# A helical minibinder against a LigA domain protein

The starting design is an 82-residue minibinder that rests its first and fourth helices against a largely helical target, a Pseudomonadota protein containing the LigA subunit domain of the extradiol ring-cleavage dioxygenase LigAB.

Target sequence: MSINTIERVLWDIHHDPHLADLFRQTPDVLLERYGLEPAEKDLVKTLDVLAIANRGASQMLLFNAWLAIKGPGGIPEYLGQMAGA

Starting design: MDEFEEELEELQELFFSKDDKEPRKIFRRFFRYIKRRRRGEGDDDDDDEELKEILKEMKDHMSKDEFEDFKTFAKKLLKIVD

Predicted complex (target, then binder):
């Protein structure tokens, strides 16, 4: 039931470009500030968006955070991950 | 259909279940709006009014938090096509 913490991280990232920069450069420094379980931390660090979505995260929030981190050139990768089997 | 249009259709399927008939209908209206903006068609004043109507209509079909996410998504997409 800890998807709320993952969503809080994603929400913060897409609303604050400084946090997006921090995530890209040193994600452990950012994620340490949240009460994430080790498995949750790994999902966020690797941006395993399909696994995060399967845990119940908001789809638009995931996409907005992905864009904040990767930019619009990352849209094909996002769609490929979300289509994954 | 070009790659961008395919991407928008895939996003619709990710964002809305098939049971969400009204949000999907409104998103398709937003999809047409985005395609018009991308082609440079229309008048800026008419486009601003169309976007306001789309947002007003979508607001009634999602939670406050979901609607804030939709507004952000719409702004990001507009920056890409404008």
């Amino acid at each position: 039931m800890s998807i709320n913490t993952i969503e809080r991280v994603l929400w913060d990232i897409h609303h604050d470009p400084h946090l997006a920069d921090l995530f890209r450069q040193t994600p452990d420094v950012l994620l340490e500030r949240y009460g994430l379980e080790p498995a949750e931390k790994d999902l966020v660090k690797t941006l395993d968006v399909l696994a995060i979505a399967n845990r119940g995260a908001s789809q638009m929030l995931l996409f907005n955070a992905w864009l904040a981190i990767k930019g619009p050139g990352g849209i094909p990768e996002y769609l490929g991950q979300m289509a994954g089997a | 259909m070009d790659e961008f249009e395919e991407e928008l259709e895939e996003l619709q399927e990710l964002f809305f279940s098939k049971d969400d008939k009204e949000p999907r209908k409104i998103f398709r209206r937003f999809f047409r709006y985005i395609k018009r903006r991308r082609r440079g068609e229309g008048d800026d004043d008419d486009d601003d009014e169309e976007l306001k109507e789309i947002l007003k209509e979508m607001k009634d079909h999602m939670s406050k938090d979901e609607f804030e996410d939709f507004k952000t998504f719409a702004k990001k997409l507009l920056k890409i096509v404008d």

All structures and effects described here are computed by a predictive model, not measured.

On binder helix 1, E7 lies against target I75 and L79, E10 against L79, L11 against F63 and L79, and L14 against M82. Binder F15 meets target Q59, M60 and F63, and the adjacent loop residue F16 touches M60. On helix 4, D69 contacts target L61 and makes a backbone hydrogen bond to N64. Binder F70 covers target M60, T72 meets H14 and N64, F73 meets F63, K76 lies along N64 and L67, and I80 reaches P72.

Each round mutates the best design so far, called the reference, and is compared with it. Mutations always refer to the binder.

## The two contact helices

Round 1 combines E7K, F16Y and F73R, and the variant is predicted to bind far worse. No reliable pose emerges, so the new contacts are unknown. Placing a charged arginine where binder F73 met the ring of target F63 is a plausible cost, although the other mutations may contribute.

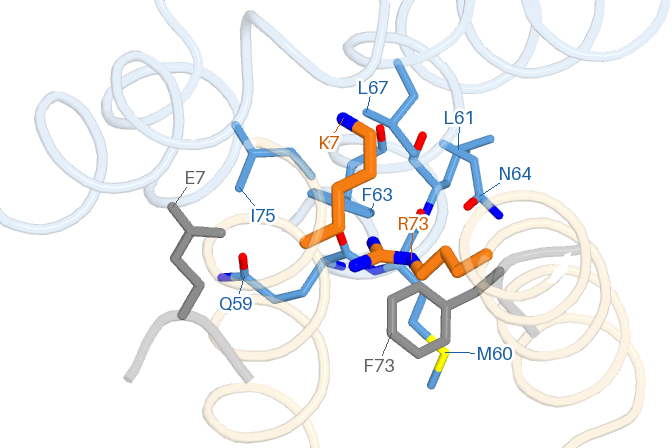
E7K and F73R overlaid on the earlier pose near target M60, F63 and I75, with old side chains gray, new ones orange and target residues blue. Throughout, dashed lines are the polar contacts of just the one model drawn; only those that persist from model to model count as bonds in the text.

In round 2, L51V with D69N is predicted to be beneficial. Binder position 51, in helix 3, has no lasting target contact with either side chain. N69 keeps the aspartate's contacts with target L61 and N64 and adds a hydrogen bond to S58. A neutral amide can both donate and accept hydrogen bonds and may sit more comfortably beside a leucine, though its effect is not isolated. Both mutations enter the reference.

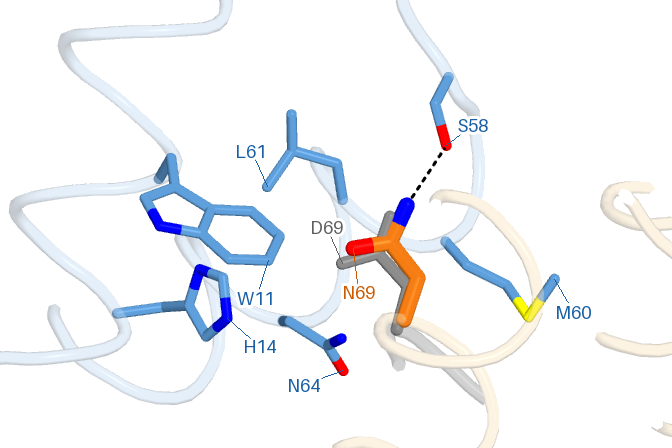
D69N among target S58, M60, L61 and N64.

E10F and F73L, paired in round 3, are predicted to be strongly deleterious. Binder E10 had touched target L79 and F73 had touched F63, but the variant cannot be placed with confidence. Leucine keeps position 73 hydrophobic, so the ring's size or shape may matter, unless the bulky F10 is responsible.

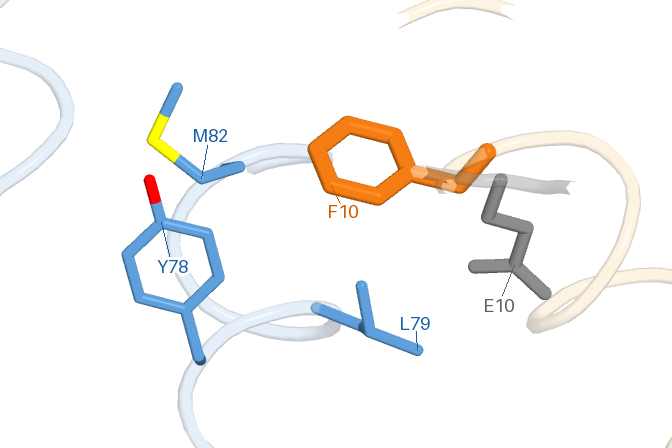
E10F beside target Y78, L79 and M82.

## Helix 1 and the surface around target L79

Round 4 introduces E7L and L11W, giving a design predicted to bind much worse. Its pose is uncertain. Binder L11 had fitted against target F63 and L79, where tryptophan may be too large, but the change at position 7 beside I75 and L79 could also be involved.

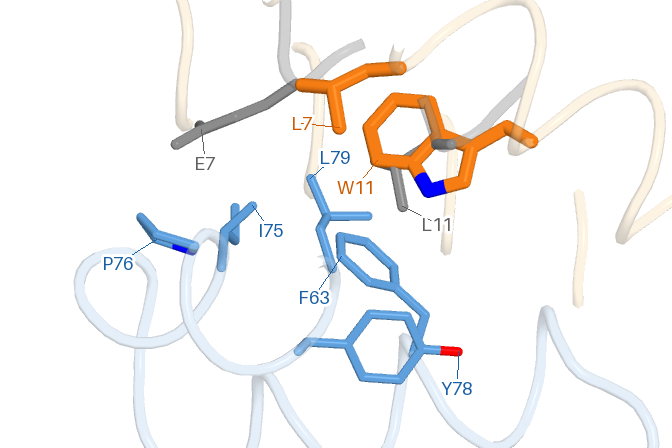
L11W and E7L near target F63, I75 and L79.

The round 5 pair, E7R and L14F, is also predicted to be strongly deleterious. Binder R7 retains target L79 but loses I75, and E10 no longer touches L79. F14 stays against target M82 and gains a backbone hydrogen bond to Q59. The larger side chains may shift helix 1, sacrificing packing that this bond does not replace.

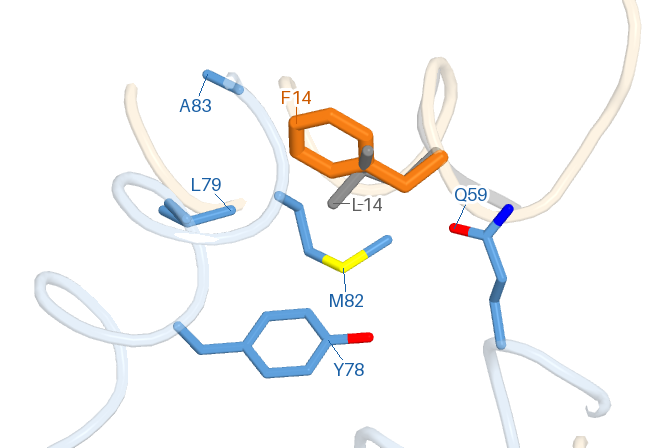
L14F with target Q59, L79 and M82.

## Contacts around target Q59 to L67

With E10V, F15I and K76V, the round 6 variant is predicted to bind far worse. The model finds no dependable arrangement. Previously, binder E10 reached target L79, F15 spanned Q59, M60 and F63, and K76 lay along N64 and L67. The shorter, β-branched replacements may not reach as far, and they are generally less suited to helices.

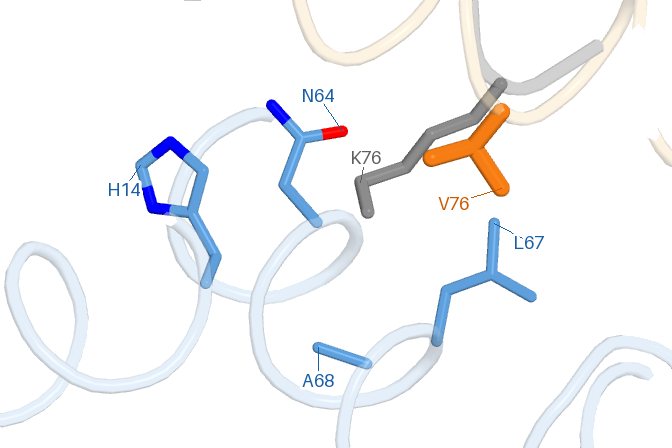
K76V overlaid on the earlier pose beside target H14, N64 and L67.

Round 7 applies E10Q, L14K and E66R, a combination predicted to be highly deleterious. Binder Q10 loses steady contact with target L79, and K14 leaves M82 and only grazes Q59. In helix 4, R66 loses the hydrogen bond that E66 makes to target S58 in the reference. Lysine is probably a poor partner for the nonpolar methionine, but the losses cannot be ranked.

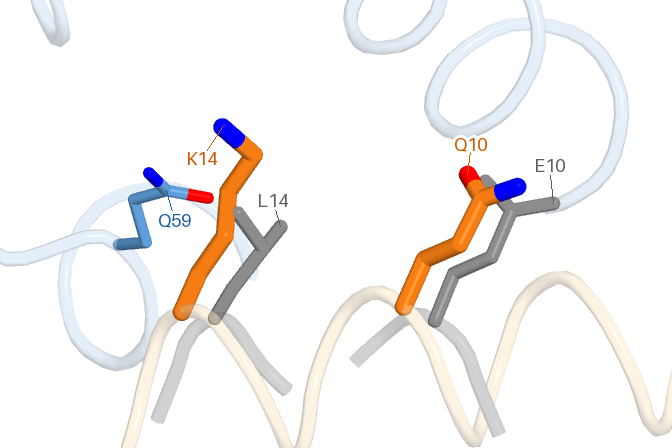
L14K and E10Q near target Q59, with the old binder overlaid on the new pose.

L14I and N69R make up round 8 and are predicted to be strongly deleterious. No trustworthy pose results. Isoleucine alters the shape presented to target M82, while arginine puts a long, charged chain where binder N69 engaged target S58, L61 and N64. Either could disturb the fit.

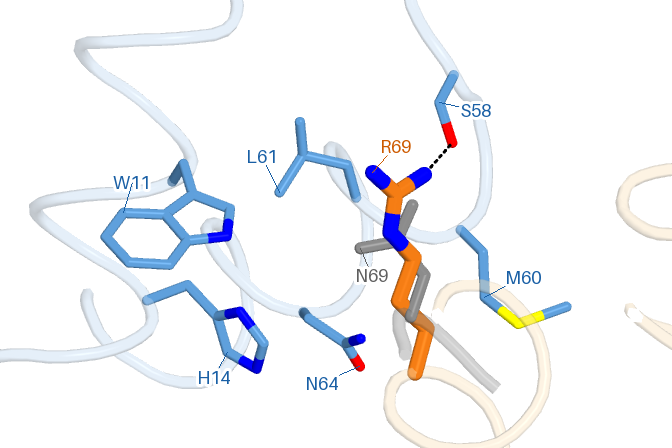
N69R surrounded by target H14, S58, L61 and N64.

The design from round 9, carrying F15I and E66Q, is predicted to bind much worse. Again the pose is unresolved. Binder E66 had hydrogen-bonded to target S58, which glutamine could in principle still do. Suspicion therefore falls on losing the F15 ring over target Q59, M60 and F63, a change shared with round 6 but never made alone.

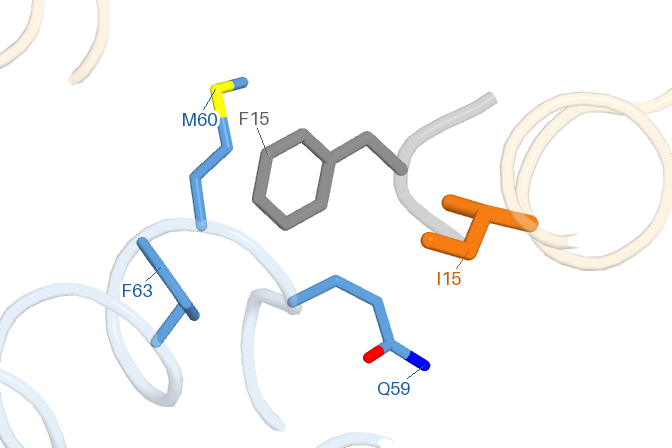
F15I overlaid on the earlier pose against target Q59, M60 and F63.

## Helix 4 beside target H14 and N64

Round 10 brings together D43S, D45E and T72G, and the result is predicted to bind better. Binder positions 43 and 45, in a loop and helix 3, have no persistent target contacts before or after. G72 only brushes target H14 and N64, against which threonine had packed. Meanwhile, binder N69 and F73 gain contact with target M60, and K76 gains a hydrogen bond to H14. Removing the threonine side chain may let helix 4 settle closer, although the distant mutations could contribute. All three are carried forward.

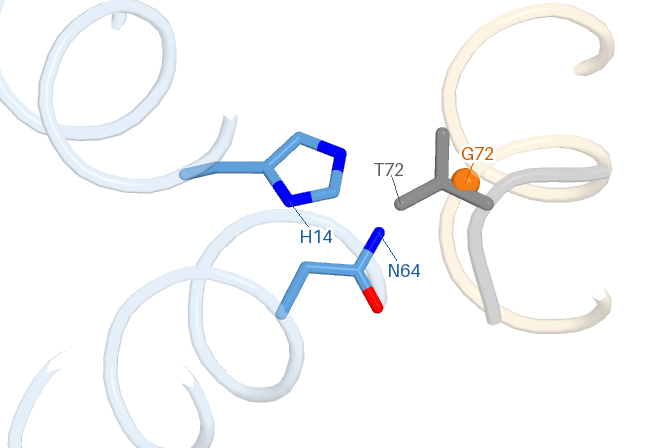
T72G opposite target H14 and N64.

## The start of helix 1

In round 11, E7Q with E10R is predicted to be neutral. Binder Q7 keeps target I75 and L79 but drops the P76 contact that E7 has in this reference. R10 still packs against target L79 and adds a hydrogen bond to its backbone, without an evident net benefit. Neither mutation is retained.

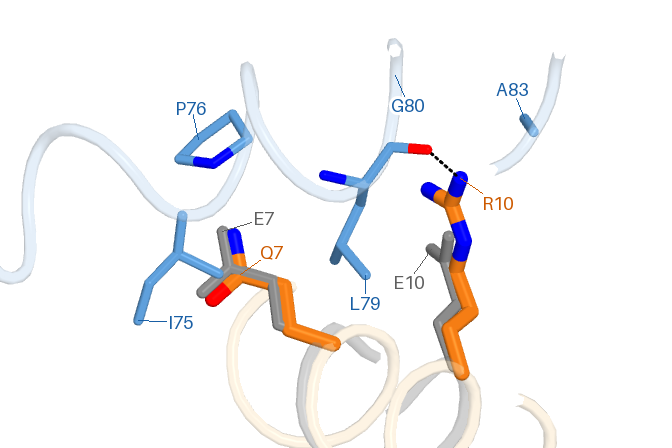
E7Q and E10R beside target I75, P76 and L79.

Round 12 pairs E7Q with Y33V, and this variant is predicted to bind better. Binder Q7 again touches target I75 and L79 but not P76, while position 33 in helix 2 makes no stable target contact in either form. The contacts do not explain the gain. An uncharged glutamine may suit the nonpolar patch, or valine may act through the binder's fold. The pair joins the reference.

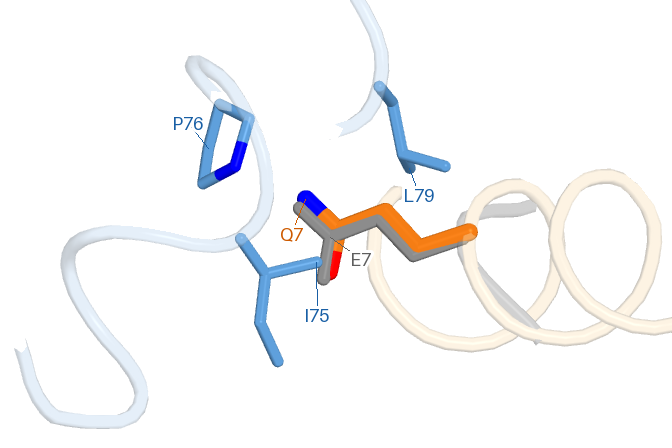
E7Q next to target I75, P76 and L79.

## Around target M60

M62L and S63P, in the loop before helix 4, are predicted to be neutral in round 13. Binder position 62 skims target M60 with either side chain, and position 63 remains free of steady contact. Binder E66 gains packing against target M60 and a hydrogen bond to S58, which the current reference lacks. These additions appear to count for little, and the reference stands.

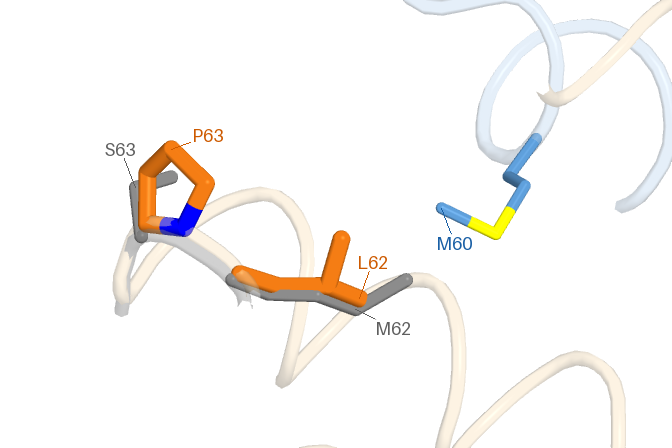
M62L and S63P near target M60.

For round 14, the mutations are F15M and F70A, and the design is predicted to bind far worse. Binder M15 still reaches target Q59, M60 and F63, but A70 scarcely meets M60. New contacts from binder L11 to target Y78 and F27 to M60, plus a backbone hydrogen bond from L14 to Q59, do not compensate. Losing two broad rings probably leaves M60 less well enclosed, though their separate contributions are unknown.

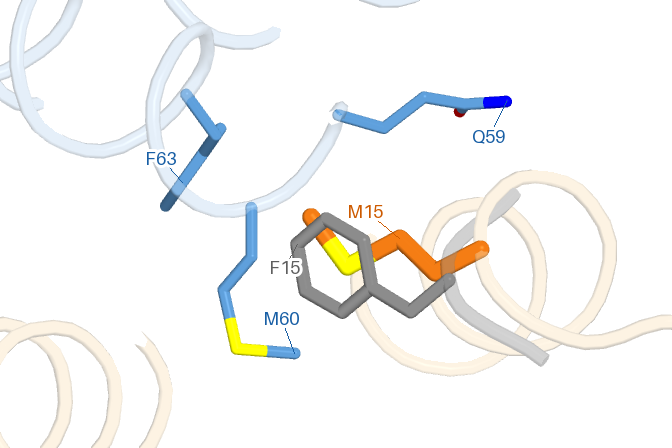
F15M against target Q59, M60 and F63.

## Outer positions and the edge at target L79 and M82

Round 15 tests Q12M in helix 1 and R29K in helix 2, which together are predicted to be neutral. Neither position holds a target contact before or after, consistent with the lack of effect. The mutations are not kept.

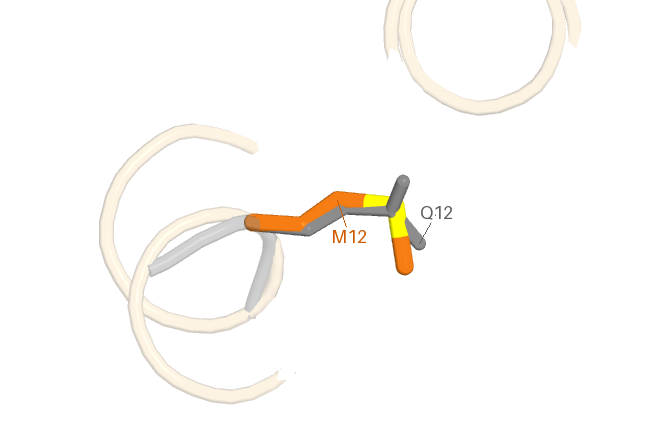
Q12M, with no target residue near enough to be drawn.

The E10R and D44K variant of round 16 is predicted to bind about as well as the reference. Binder R10 preserves packing with target L79 and hydrogen-bonds to its backbone, and E66 bonds to target S58. Position 44 in helix 3 stays out of contact. Exposed hydrogen bonds compete with water, which may explain why they add little. The reference is unchanged.

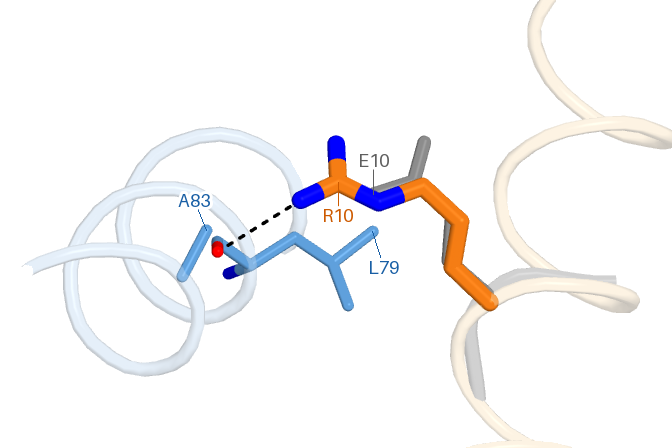
E10R beside target L79 and A83.

Q7M and L14F, combined in round 17, are predicted to be deleterious. Binder M7 keeps target I75 and L79. F14 extends from target M82 to L79 and A83 and makes a backbone hydrogen bond to Q59, while binder F16 gains contact with target M60. The added contacts do not account for the decline. As in round 5, the ring may fit less well than leucine, but M7 cannot be excluded.

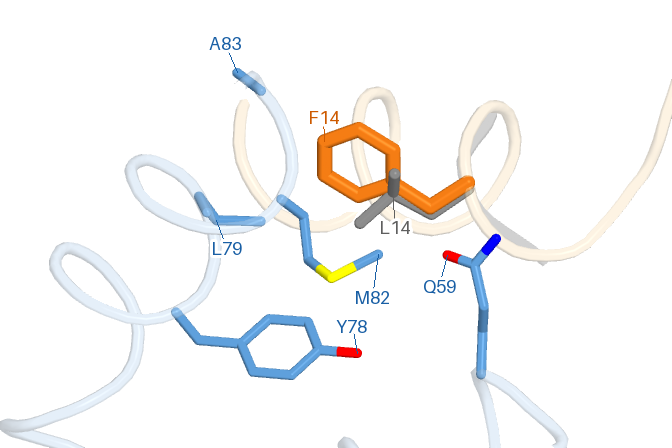
L14F among target Q59, L79, M82 and A83.

Round 18 couples E10R with K64P and is predicted to be neutral. Binder position 64, at the start of helix 4, has no steady target contact as lysine or proline. R10 again packs against and bonds to target L79, and binder E66 bonds to target S58. Arginine at position 10 thus seems tolerated without helping, and neither mutation is adopted.

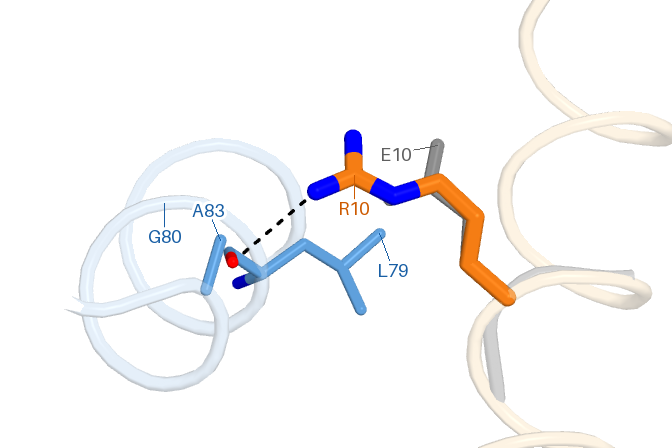
E10R near target L79, G80 and A83.

## The interface as a whole

The best design is that of round 12, carrying E7Q, Y33V, D43S, D45E, L51V, D69N and T72G. It has a confidently modelled interface and is predicted to bind far better than the starting design.

Final design: MDEFEEQLEELQELFFSKDDKEPRKIFRRFFRVIKRRRRGEGSDEDDDEEVKEILKEMKDHMSKDEFENFKGFAKKLLKIVD

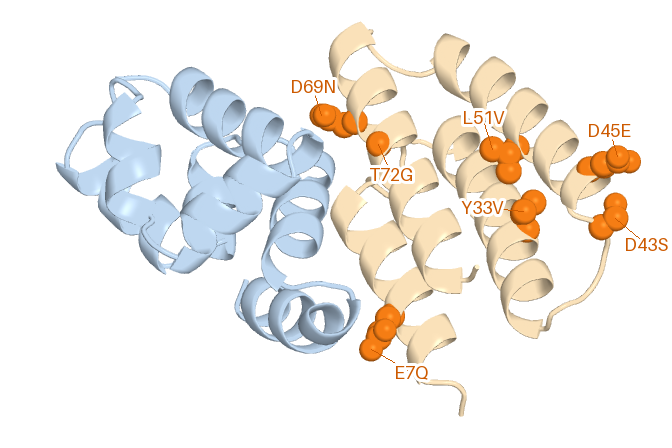
The final complex, with the target pale blue, the binder pale orange and side chains that differ from the start shown as orange spheres.

The predictions favor a hydrophobic center, with binder F15, F70 and F73 around target M60 and F63, and leucines at 11 and 14 against target F63, L79 and M82. Every variant altering one of these residues is predicted to bind worse, although each also carries other mutations. At the edge, the favored design uses glutamine at binder position 7 over target I75 and L79, and a long side chain at 10, glutamate or arginine, against L79.

Along helix 4, the predictions favor a compact amide at 69 for target S58, M60, L61 and N64, and glycine at 72, which may leave room beside H14 and N64. Binder K76 packs along target N64 and L67 while hydrogen-bonding to H14. Binder E68 against target W11 and I80 against L67 and P72 complete this face, though neither is varied.

The results argue against shrinking the central aromatic residues or making them charged, enlarging or reshaping the helix 1 leucines, and placing arginine at 69. They also caution against adding contacts for their own sake, since extra peripheral hydrogen bonds repeatedly leave predicted binding unchanged.